An acidic, strand-rich surface poses a mixed chemical problem: carboxylates that are costly to strip of water lie among nonpolar side chains that favor burial. Here that surface belonged to a DUF2283 domain-containing protein from unclassified Chloroflexota, and the binder was a nanobody.

Target sequence: MKVEYDPKHDVMNIELISNATIAESVELDDGVILDYSENKKIVSIEVMGVRKRISPQTLEAISFTVVRES

Starting nanobody sequence: EVQLVESGGGLVQPGGSLRLSCAASGRTDSIAYTGWFRQAPGQEREFVALIIFSSDSTDYSDSAKGRFTISRDNAKNTVYLQMNSLKPEDTGVYFCAAKLSDSTLFRYWGQGTQVTVSS

This is the structural model for those sequences.
Amino acid sequence: MKVEYDPKHDVMNIELISNATIAESVELDDGVILDYSENKKIVSIEVMGVRKRISPQTLEAISFTVVRES
Amino acid sequence: EVQLVESGGGLVQPGGSLRLSCAASGRTDSIAYTGWFRQAPGQEREFVALIIFSSDSTDYSDSAKGRFTISRDNAKNTVYLQMNSLKPEDTGVYFCAAKLSDSTLFRYWGQGTQVTVSS
């Protein structure tokens, strides 16, 4: 899974499936684009207007954690 | 790498029409889709339309539906936005952007073309 942020254009891409062909893209009402494969799986999620959604501190400190029960 | 150059902007009266062009060069055979976006002064960049190259499927924002049409000419590596029934609210800089099928960076952007709708 890759997450990329372009600060010049203020867009983020979350790639869920690498090297998949995009067969369909659907824009949601709030500037989020879902990219689908031919098998109707989400390949990537594109987010516009990231600075209005996420603070600068959060953008510089993104973490990934698998939550486990203990 | 892909380079995108927009053209076709200008000054038009309300109710008028313009056709924008987005000429692509470089690795154009790797483009998965191209979209048009616009930005008015002091506003966020707004989605207008997109076209998926593999299927020619299109999607439009609510403000563009029924007035704008996105299309492409593969032989010229060019994507068009036909804008009809233009309103003052459509004023802004129009950008095209492309996402490649084999790239982790999802968009290449042009420098923009100005559209002004004023009476």
């Amino acid at each position: 899974m890759k997450v990329e942020y372009d600060p010049k254009h203020d867009v983020m891409n979350i790639e869920l499936i690498s090297n998949a062909t995009i067969a369909e893209s659907v824009e949601l009402d709030d500037g989020v684009i879902l990219d689908y494969s031919e098998n109707k799986k989400i390949v990537s999620i594109e987010v516009m207007g990231v600075r209005k959604r996420i603070s600068p501190q959060t953008l510089e400190a993104i973490s990934f954690t698998v939550v486990r029960e203990s | 790498e892909v380079q995108l150059v927009e053209s076709g902007g200008g000054l038009v009266q309300p109710g008028g029409s313009l056709r924008l062009s987005c000429a692509a060069s470089g690795r154009t055979d790797s483009i998965a889709y191209t979209g048009w976006f616009r930005q008015a002064p002091g506003q966020e960049r707004e989605f207008v339309a997109l076209i998926i190259f593999s299927s020619d499927s299109t999607d439009y924002s609510d403000s563009a539906k029924g007035r704008f049409t996105i299309s492409r000419d593969n032989a010229k590596n060019t994507v068009y936005l036909q804008m009809n029934s233009l309103k003052p609210e459509d004023t802004g800089v129009y950008f095209c952007a492309a996402k490649l099928s084999d790239s982790t960076l999802f968009r290449y952007w042009g420098q923009g073309t100005q559209v002004t709708v004023s009476s």

All structures and outcomes came from computation, not from binding measurements. Residues are numbered sequentially along each chain, not by an antibody scheme. Every mutation was in the nanobody, and each variant was compared with the parent, the best design up to that point.

## Variant 1: Tyr33Asn

Tyr33Asn replaced an aromatic CDR1 side chain with a small amide. The starting design had no reliable placement on the target, so Tyr33 had no assignable partners. The variant scored level with the parent and was equally unsettled.

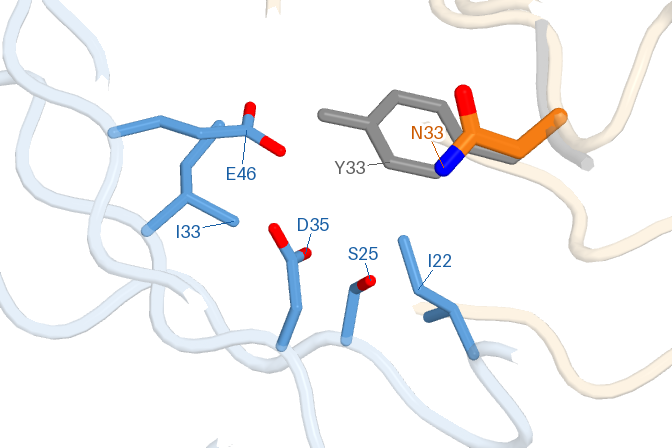
Tyr33Asn near target Ile33, Asp35 and Glu46, with the old side chain gray, the new one orange and target residues blue. Each close-up shows one of several predicted models, with close polar atoms joined by dashes; the text follows the consensus of the predictions, so the two can differ.

## Variant 2: Ala32Leu and Phe106Trp

These mutations enlarged nonpolar residues in CDR1 and CDR3, neither with known contacts. Predicted stability was essentially unchanged, and the added bulk yielded no defined binding mode.

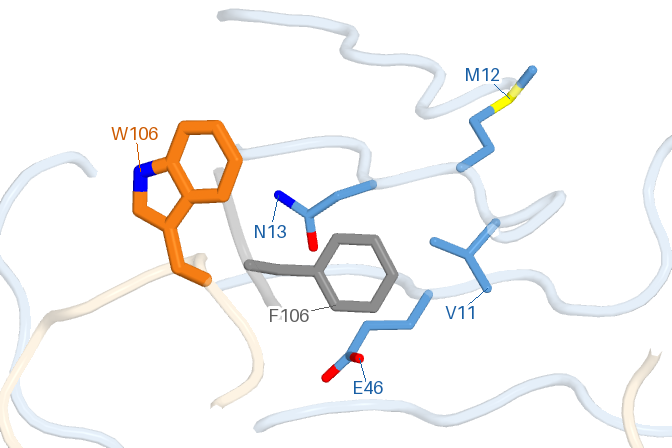
Phe106Trp with target Val11, Met12, Asn13 and Glu46.

## Variant 3: Thr104Ile

Thr104Ile exchanged a hydroxyl for hydrocarbon at a CDR3 position without established partners. The variant scored about the same as the parent, and its placement remained uncertain.

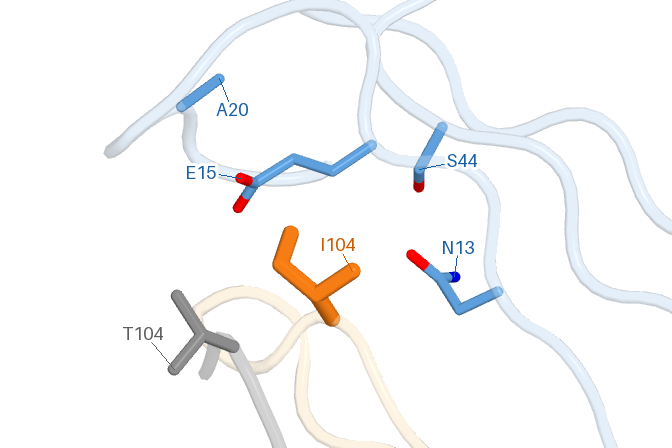
Thr104Ile near target Asn13, Glu15 and Ala20, with the old binder overlaid on the new pose.

## Variant 4: Leu105Trp

The neighboring Leu105, also without assigned contacts, became a broad indole. This was predicted neither to stabilize nor to destabilize the complex, and no dependable interface emerged.

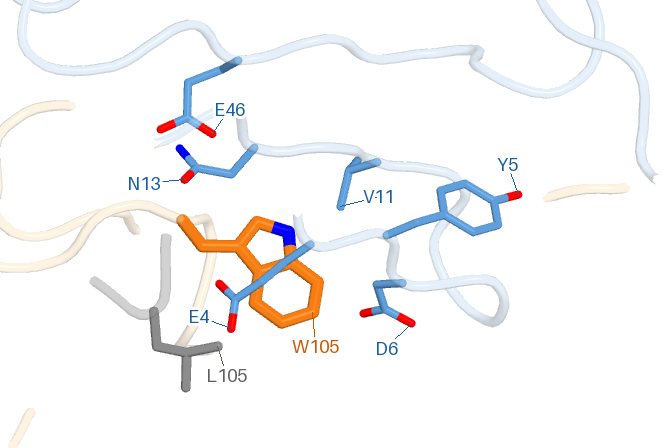
Leu105Trp near target Glu4, Asp6, Val11 and Asn13, with the old binder overlaid on the new pose.

## Variant 5: Phe106Lys

Phe106Lys put a positive charge in place of a CDR3 ring whose partners were undefined. The variant tied with the parent. Although the target is acidic, the lysine made no persistent contact with it.

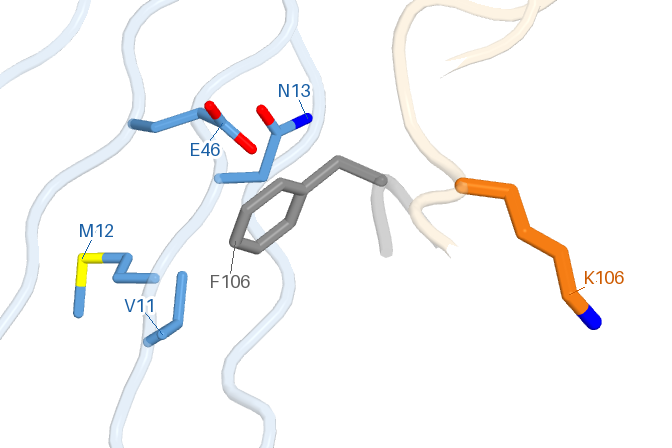
Phe106Lys with target Val11, Met12, Asn13 and Glu46.

## Variant 6: Ser54Tyr

In CDR2, Ser54 had no identifiable partner and was enlarged to tyrosine. No appreciable change was predicted, and the nanobody's orientation stayed unresolved.

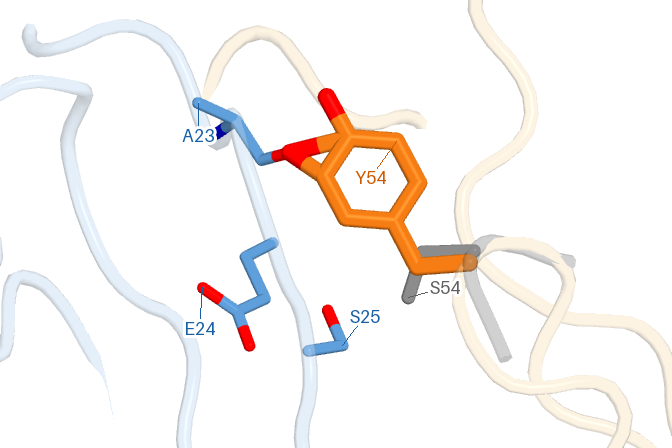
Ser54Tyr near target Ala23, Glu24 and Ser25, with the old binder overlaid on the new pose.

## Variant 7: Ser54Ile and Leu105Asn

This pair made CDR2 more hydrophobic and CDR3 more polar, at positions still lacking defined contacts. It scored alongside the parent. Ile54 only grazed target Ala23, and Asn105 brushed target Asn13, apparently too lightly to matter.

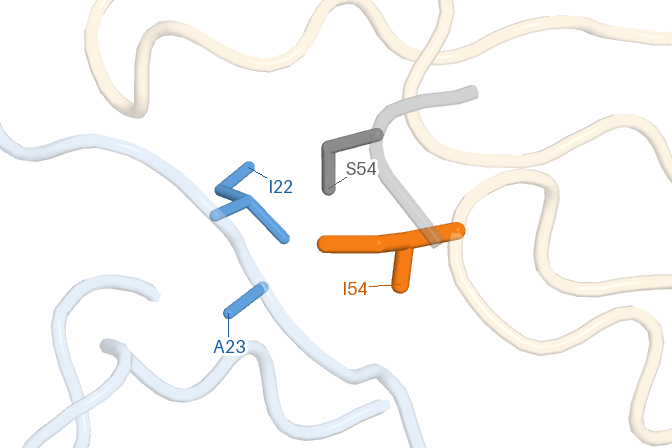
Ser54Ile with target Ile22 and Ala23.

## Variant 8: Ile52Lys

Ile52Lys replaced a branched CDR2 hydrocarbon, of unknown contacts, with a long charged side chain. The variant scored below the parent. Neither had a trustworthy pose, so contacts could not explain the decline, and the starting design was retained.

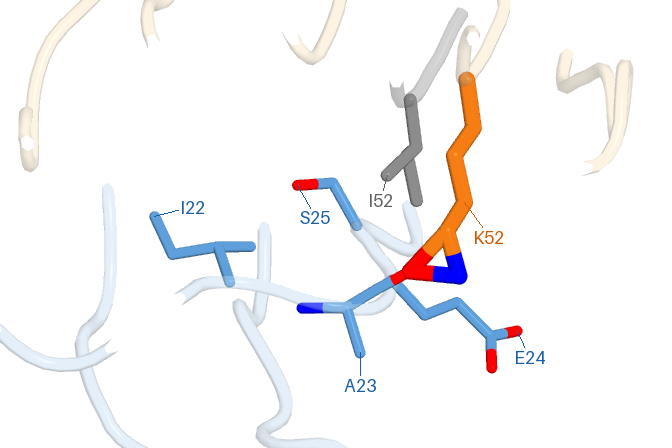
Ile52Lys with target Ile22, Ala23, Glu24 and Ser25.

## Variant 9: Ile52Val and Arg107Thr

Ile52Val shortened the same side chain by one carbon, while Arg107Thr removed a positive charge from CDR3. Neither original residue had assignable partners. Together, the mutations were predicted to stabilize the complex greatly, and the variant became the parent.

A defined interface appeared, with Val52 nestled against target Ile22, Ala23, Glu24 and Ser25, while Thr107 had no consistent contact. Valine may have let CDR2 settle closer to this stretch, but removing the arginine could also have helped, and the two effects were not separated.

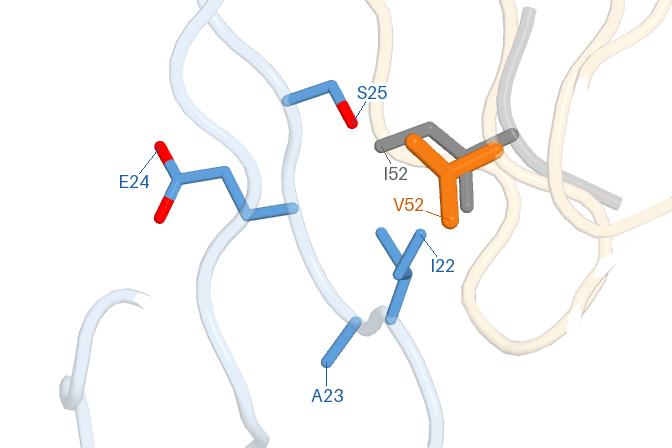
Ile52Val with target Ile22, Ala23, Glu24 and Ser25.

## Variant 10: Lys99Gly

Lys99Gly removed a CDR3 side chain that hydrogen-bonded to target Asn13, lay against target Ile22 and Glu46, and formed a salt bridge with that glutamate. The variant scored far below the parent and lost its defined pose. Glycine took away charge and bulk at once and may have loosened the loop, so this result alone did not show which mattered.

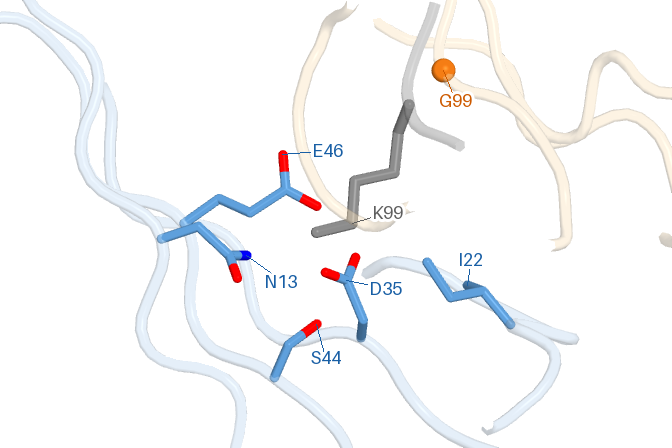
Lys99Gly with target Asn13, Ile22 and Glu46.

## Variant 11: Ala32Trp and Ser54Tyr

Two small residues became aromatic: Ala32, which rested on target Ile22, and Ser54, which hydrogen-bonded to the backbone of that isoleucine. The pair was predicted to destabilize the complex severely, leaving no reliable placement. Crowding around target Ile22 was a plausible cause, though neither mutation could be singled out. Ser54Tyr had been neutral earlier, but in a parent with no defined interface to disrupt.

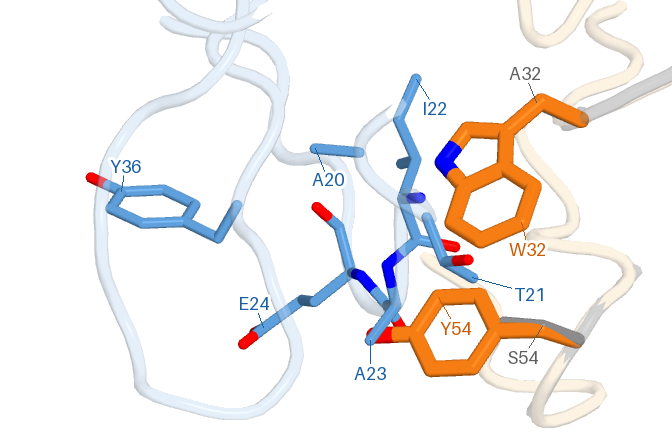
Ser54Tyr and Ala32Trp near target Thr21, Ile22 and Ala23, with the variant overlaid on the earlier design's pose.

## Variant 12: Val52Tyr

Val52Tyr introduced a phenol ring where valine fitted against target residues Ile22 to Ser25. This variant fell far below the parent, and its orientation became uncertain. Taken with the isoleucine and lysine designs, the result suggested room for only a compact side chain.

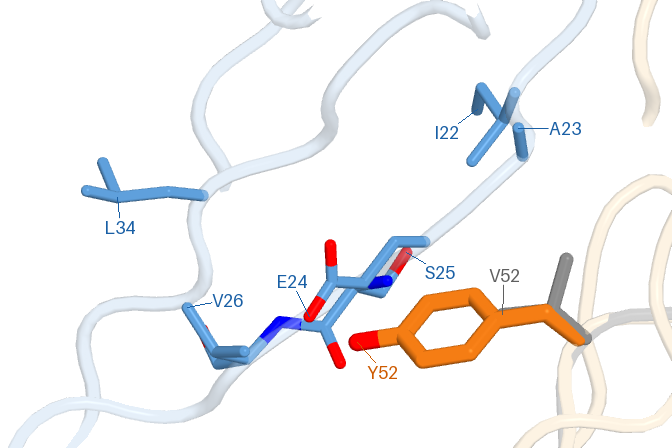
Val52Tyr near target Ile22 to Val26, with the variant overlaid on the earlier design's pose.

## Variant 13: Phe106Gly

Phe106Gly deleted a CDR3 ring that lay across target Glu4, Tyr5, Asp6 and Asn13. The mutation was predicted to destabilize the complex. Glycine kept only faint contact with target Glu4 and Asn13, and binder Val52 lost target Ile22. Binder Tyr33 gained packing against target Glu46, as did Leu105 against target Lys2 and Asn13, but this apparently did not replace the surface the ring had covered.

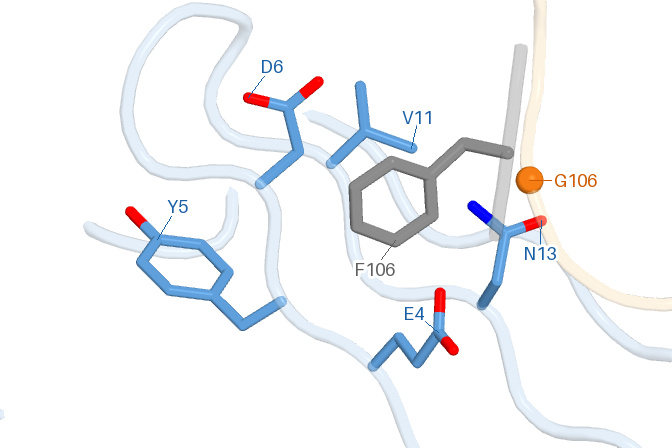
Phe106Gly with target Glu4, Tyr5, Asp6 and Asn13.

## Variant 14: Lys99Leu

Lys99Leu substituted a branched hydrocarbon for the lysine that engaged target Asn13, Ile22 and Glu46. The variant scored above the parent and replaced it.

The salt bridge and hydrogen bond were gone, but Leu99 leaned against target Glu46, and binder Tyr33 also gained packing there. Given the result with glycine, position 99 seemed to need bulk more than charge. Leucine may have filled the space without the cost of desolvating an ammonium group.

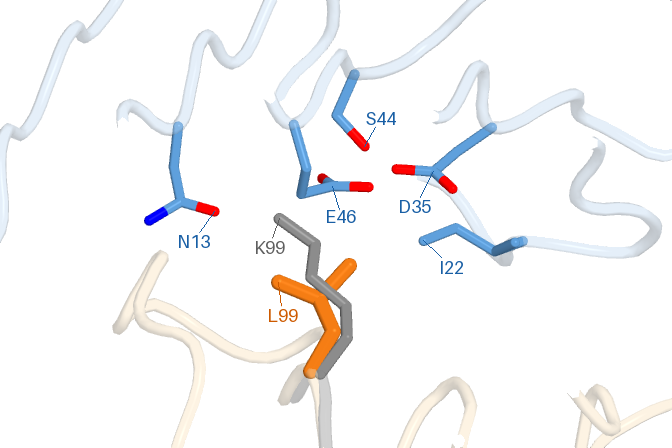
Lys99Leu with target Asn13, Ile22 and Glu46.

## Variant 15: Asp102His

Asp102His replaced a CDR3 carboxylate that had no lasting contact with the target. A large destabilization was predicted. His102 likewise found no stable partner, and binder Arg45 even gained a hydrogen bond to the backbone of target His9. The contacts did not explain the loss, although the aspartate may have supported the loop's shape.

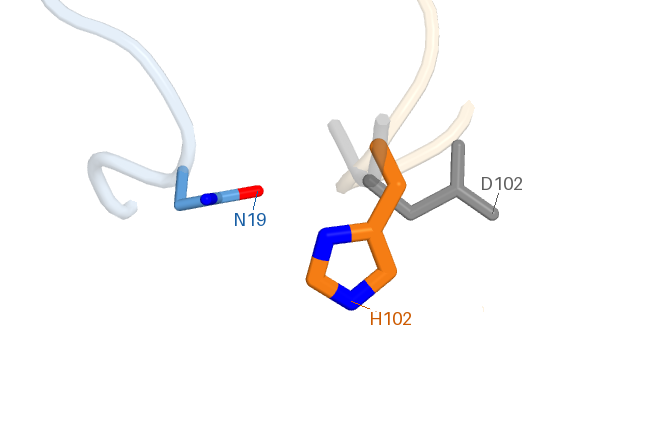
Asp102His with target Asn19.

## Variant 16: Tyr33Arg

Binder Tyr33, which touched target Ser25, Ile33 and Glu46 and hydrogen-bonded to that glutamate, became arginine. The mutation was predicted to stabilize the complex and was carried forward.

Arg33 stayed against target Ile33 and formed salt bridges with target Asp35 and Glu46. Binder Thr107 gained a hydrogen bond to target Glu46, and binder Arg45 one to the backbone of target His9, while Leu99 lost its packing on the glutamate. Arginine probably suited this spot because its aliphatic stem could cover the isoleucine while its guanidinium reached both carboxylates.

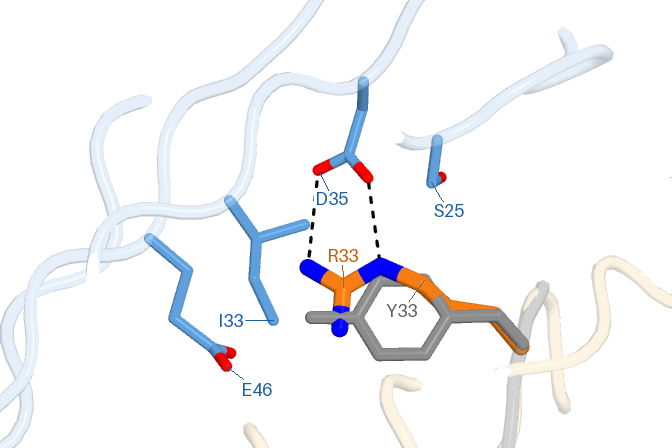
Tyr33Arg with target Ser25, Ile33, Asp35 and Glu46.

## Variant 17: Ser55Asp and Asp59Glu

Both mutations lay in CDR2. Ser55 hydrogen-bonded to the backbone of target Ala23, while Asp59 touched target Val26 and hydrogen-bonded to the backbone of target Glu27. The variant scored far below the parent and could not be placed reliably. Extra negative charge near an acidic strand, or a longer side chain misaligning a backbone hydrogen bond, could each have been responsible.

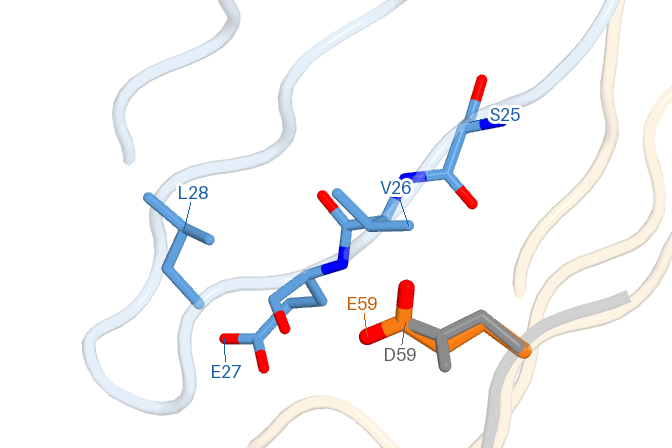
Asp59Glu near target Ser25, Val26, Glu27 and Leu28, with the variant overlaid on the earlier design's pose.

## Variant 18: Arg33Gly

Arg33Gly removed the side chain that covered target Ile33 and paired with target Asp35 and Glu46. The complex was predicted to be strongly destabilized, and no settled pose remained. Both tyrosine and arginine had supplied packing and a polar partner for target Glu46, and losing these together probably explained the drop.

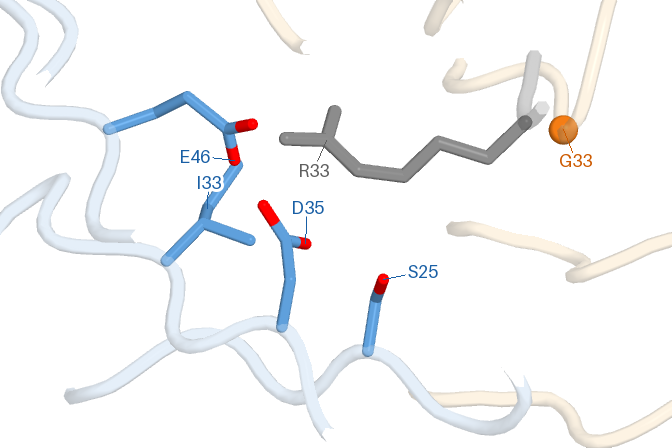
Arg33Gly with target Ser25, Ile33, Asp35 and Glu46.

## The best design and the target's preferences

Variant 16 was the best overall, carrying Tyr33Arg, Ile52Val, Lys99Leu and Arg107Thr. It scored far above the starting design, with a confidently predicted interface.

Final nanobody sequence: EVQLVESGGGLVQPGGSLRLSCAASGRTDSIARTGWFRQAPGQEREFVALIVFSSDSTDYSDSAKGRFTISRDNAKNTVYLQMNSLKPEDTGVYFCAALLSDSTLFTYWGQGTQVTVSS

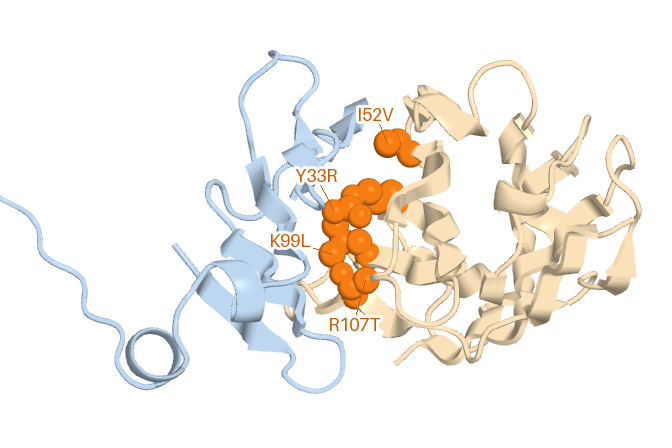
The whole final complex, with the target pale blue, the binder pale orange and side chains that differ from the start as orange spheres.

The predictions favored a long, positively charged side chain at binder position 33, spanning target Ile33, Asp35 and Glu46. Along target residues 22 to 27, they favored compact Val52 and the short polar Ser54, Ser55 and Asp59, which hydrogen-bonded to the target backbone. In CDR3, they favored aliphatic bulk at 99, phenylalanine over glycine at 106 near target Asp6, and retention of Asp102. Thr107 hydrogen-bonded to target Asn13 and Glu46, although its contribution was never isolated.

Framework residues extended the modelled interface but were not varied. Binder Phe37 and Trp109 met target Met48, Trp109 also covered target His9 and Val11, and binder Glu44 formed a salt bridge with target Lys52.

The predictions disfavored glycine at binder positions 33, 99 and 106, lysine or tyrosine at 52, histidine at 102, paired aromatics at 32 and 54, and the combination of Asp55 with Glu59. Despite the target's acidity, positive charge was not favored everywhere, and its clear predicted benefit came where one side chain could both pack and reach neighboring carboxylates.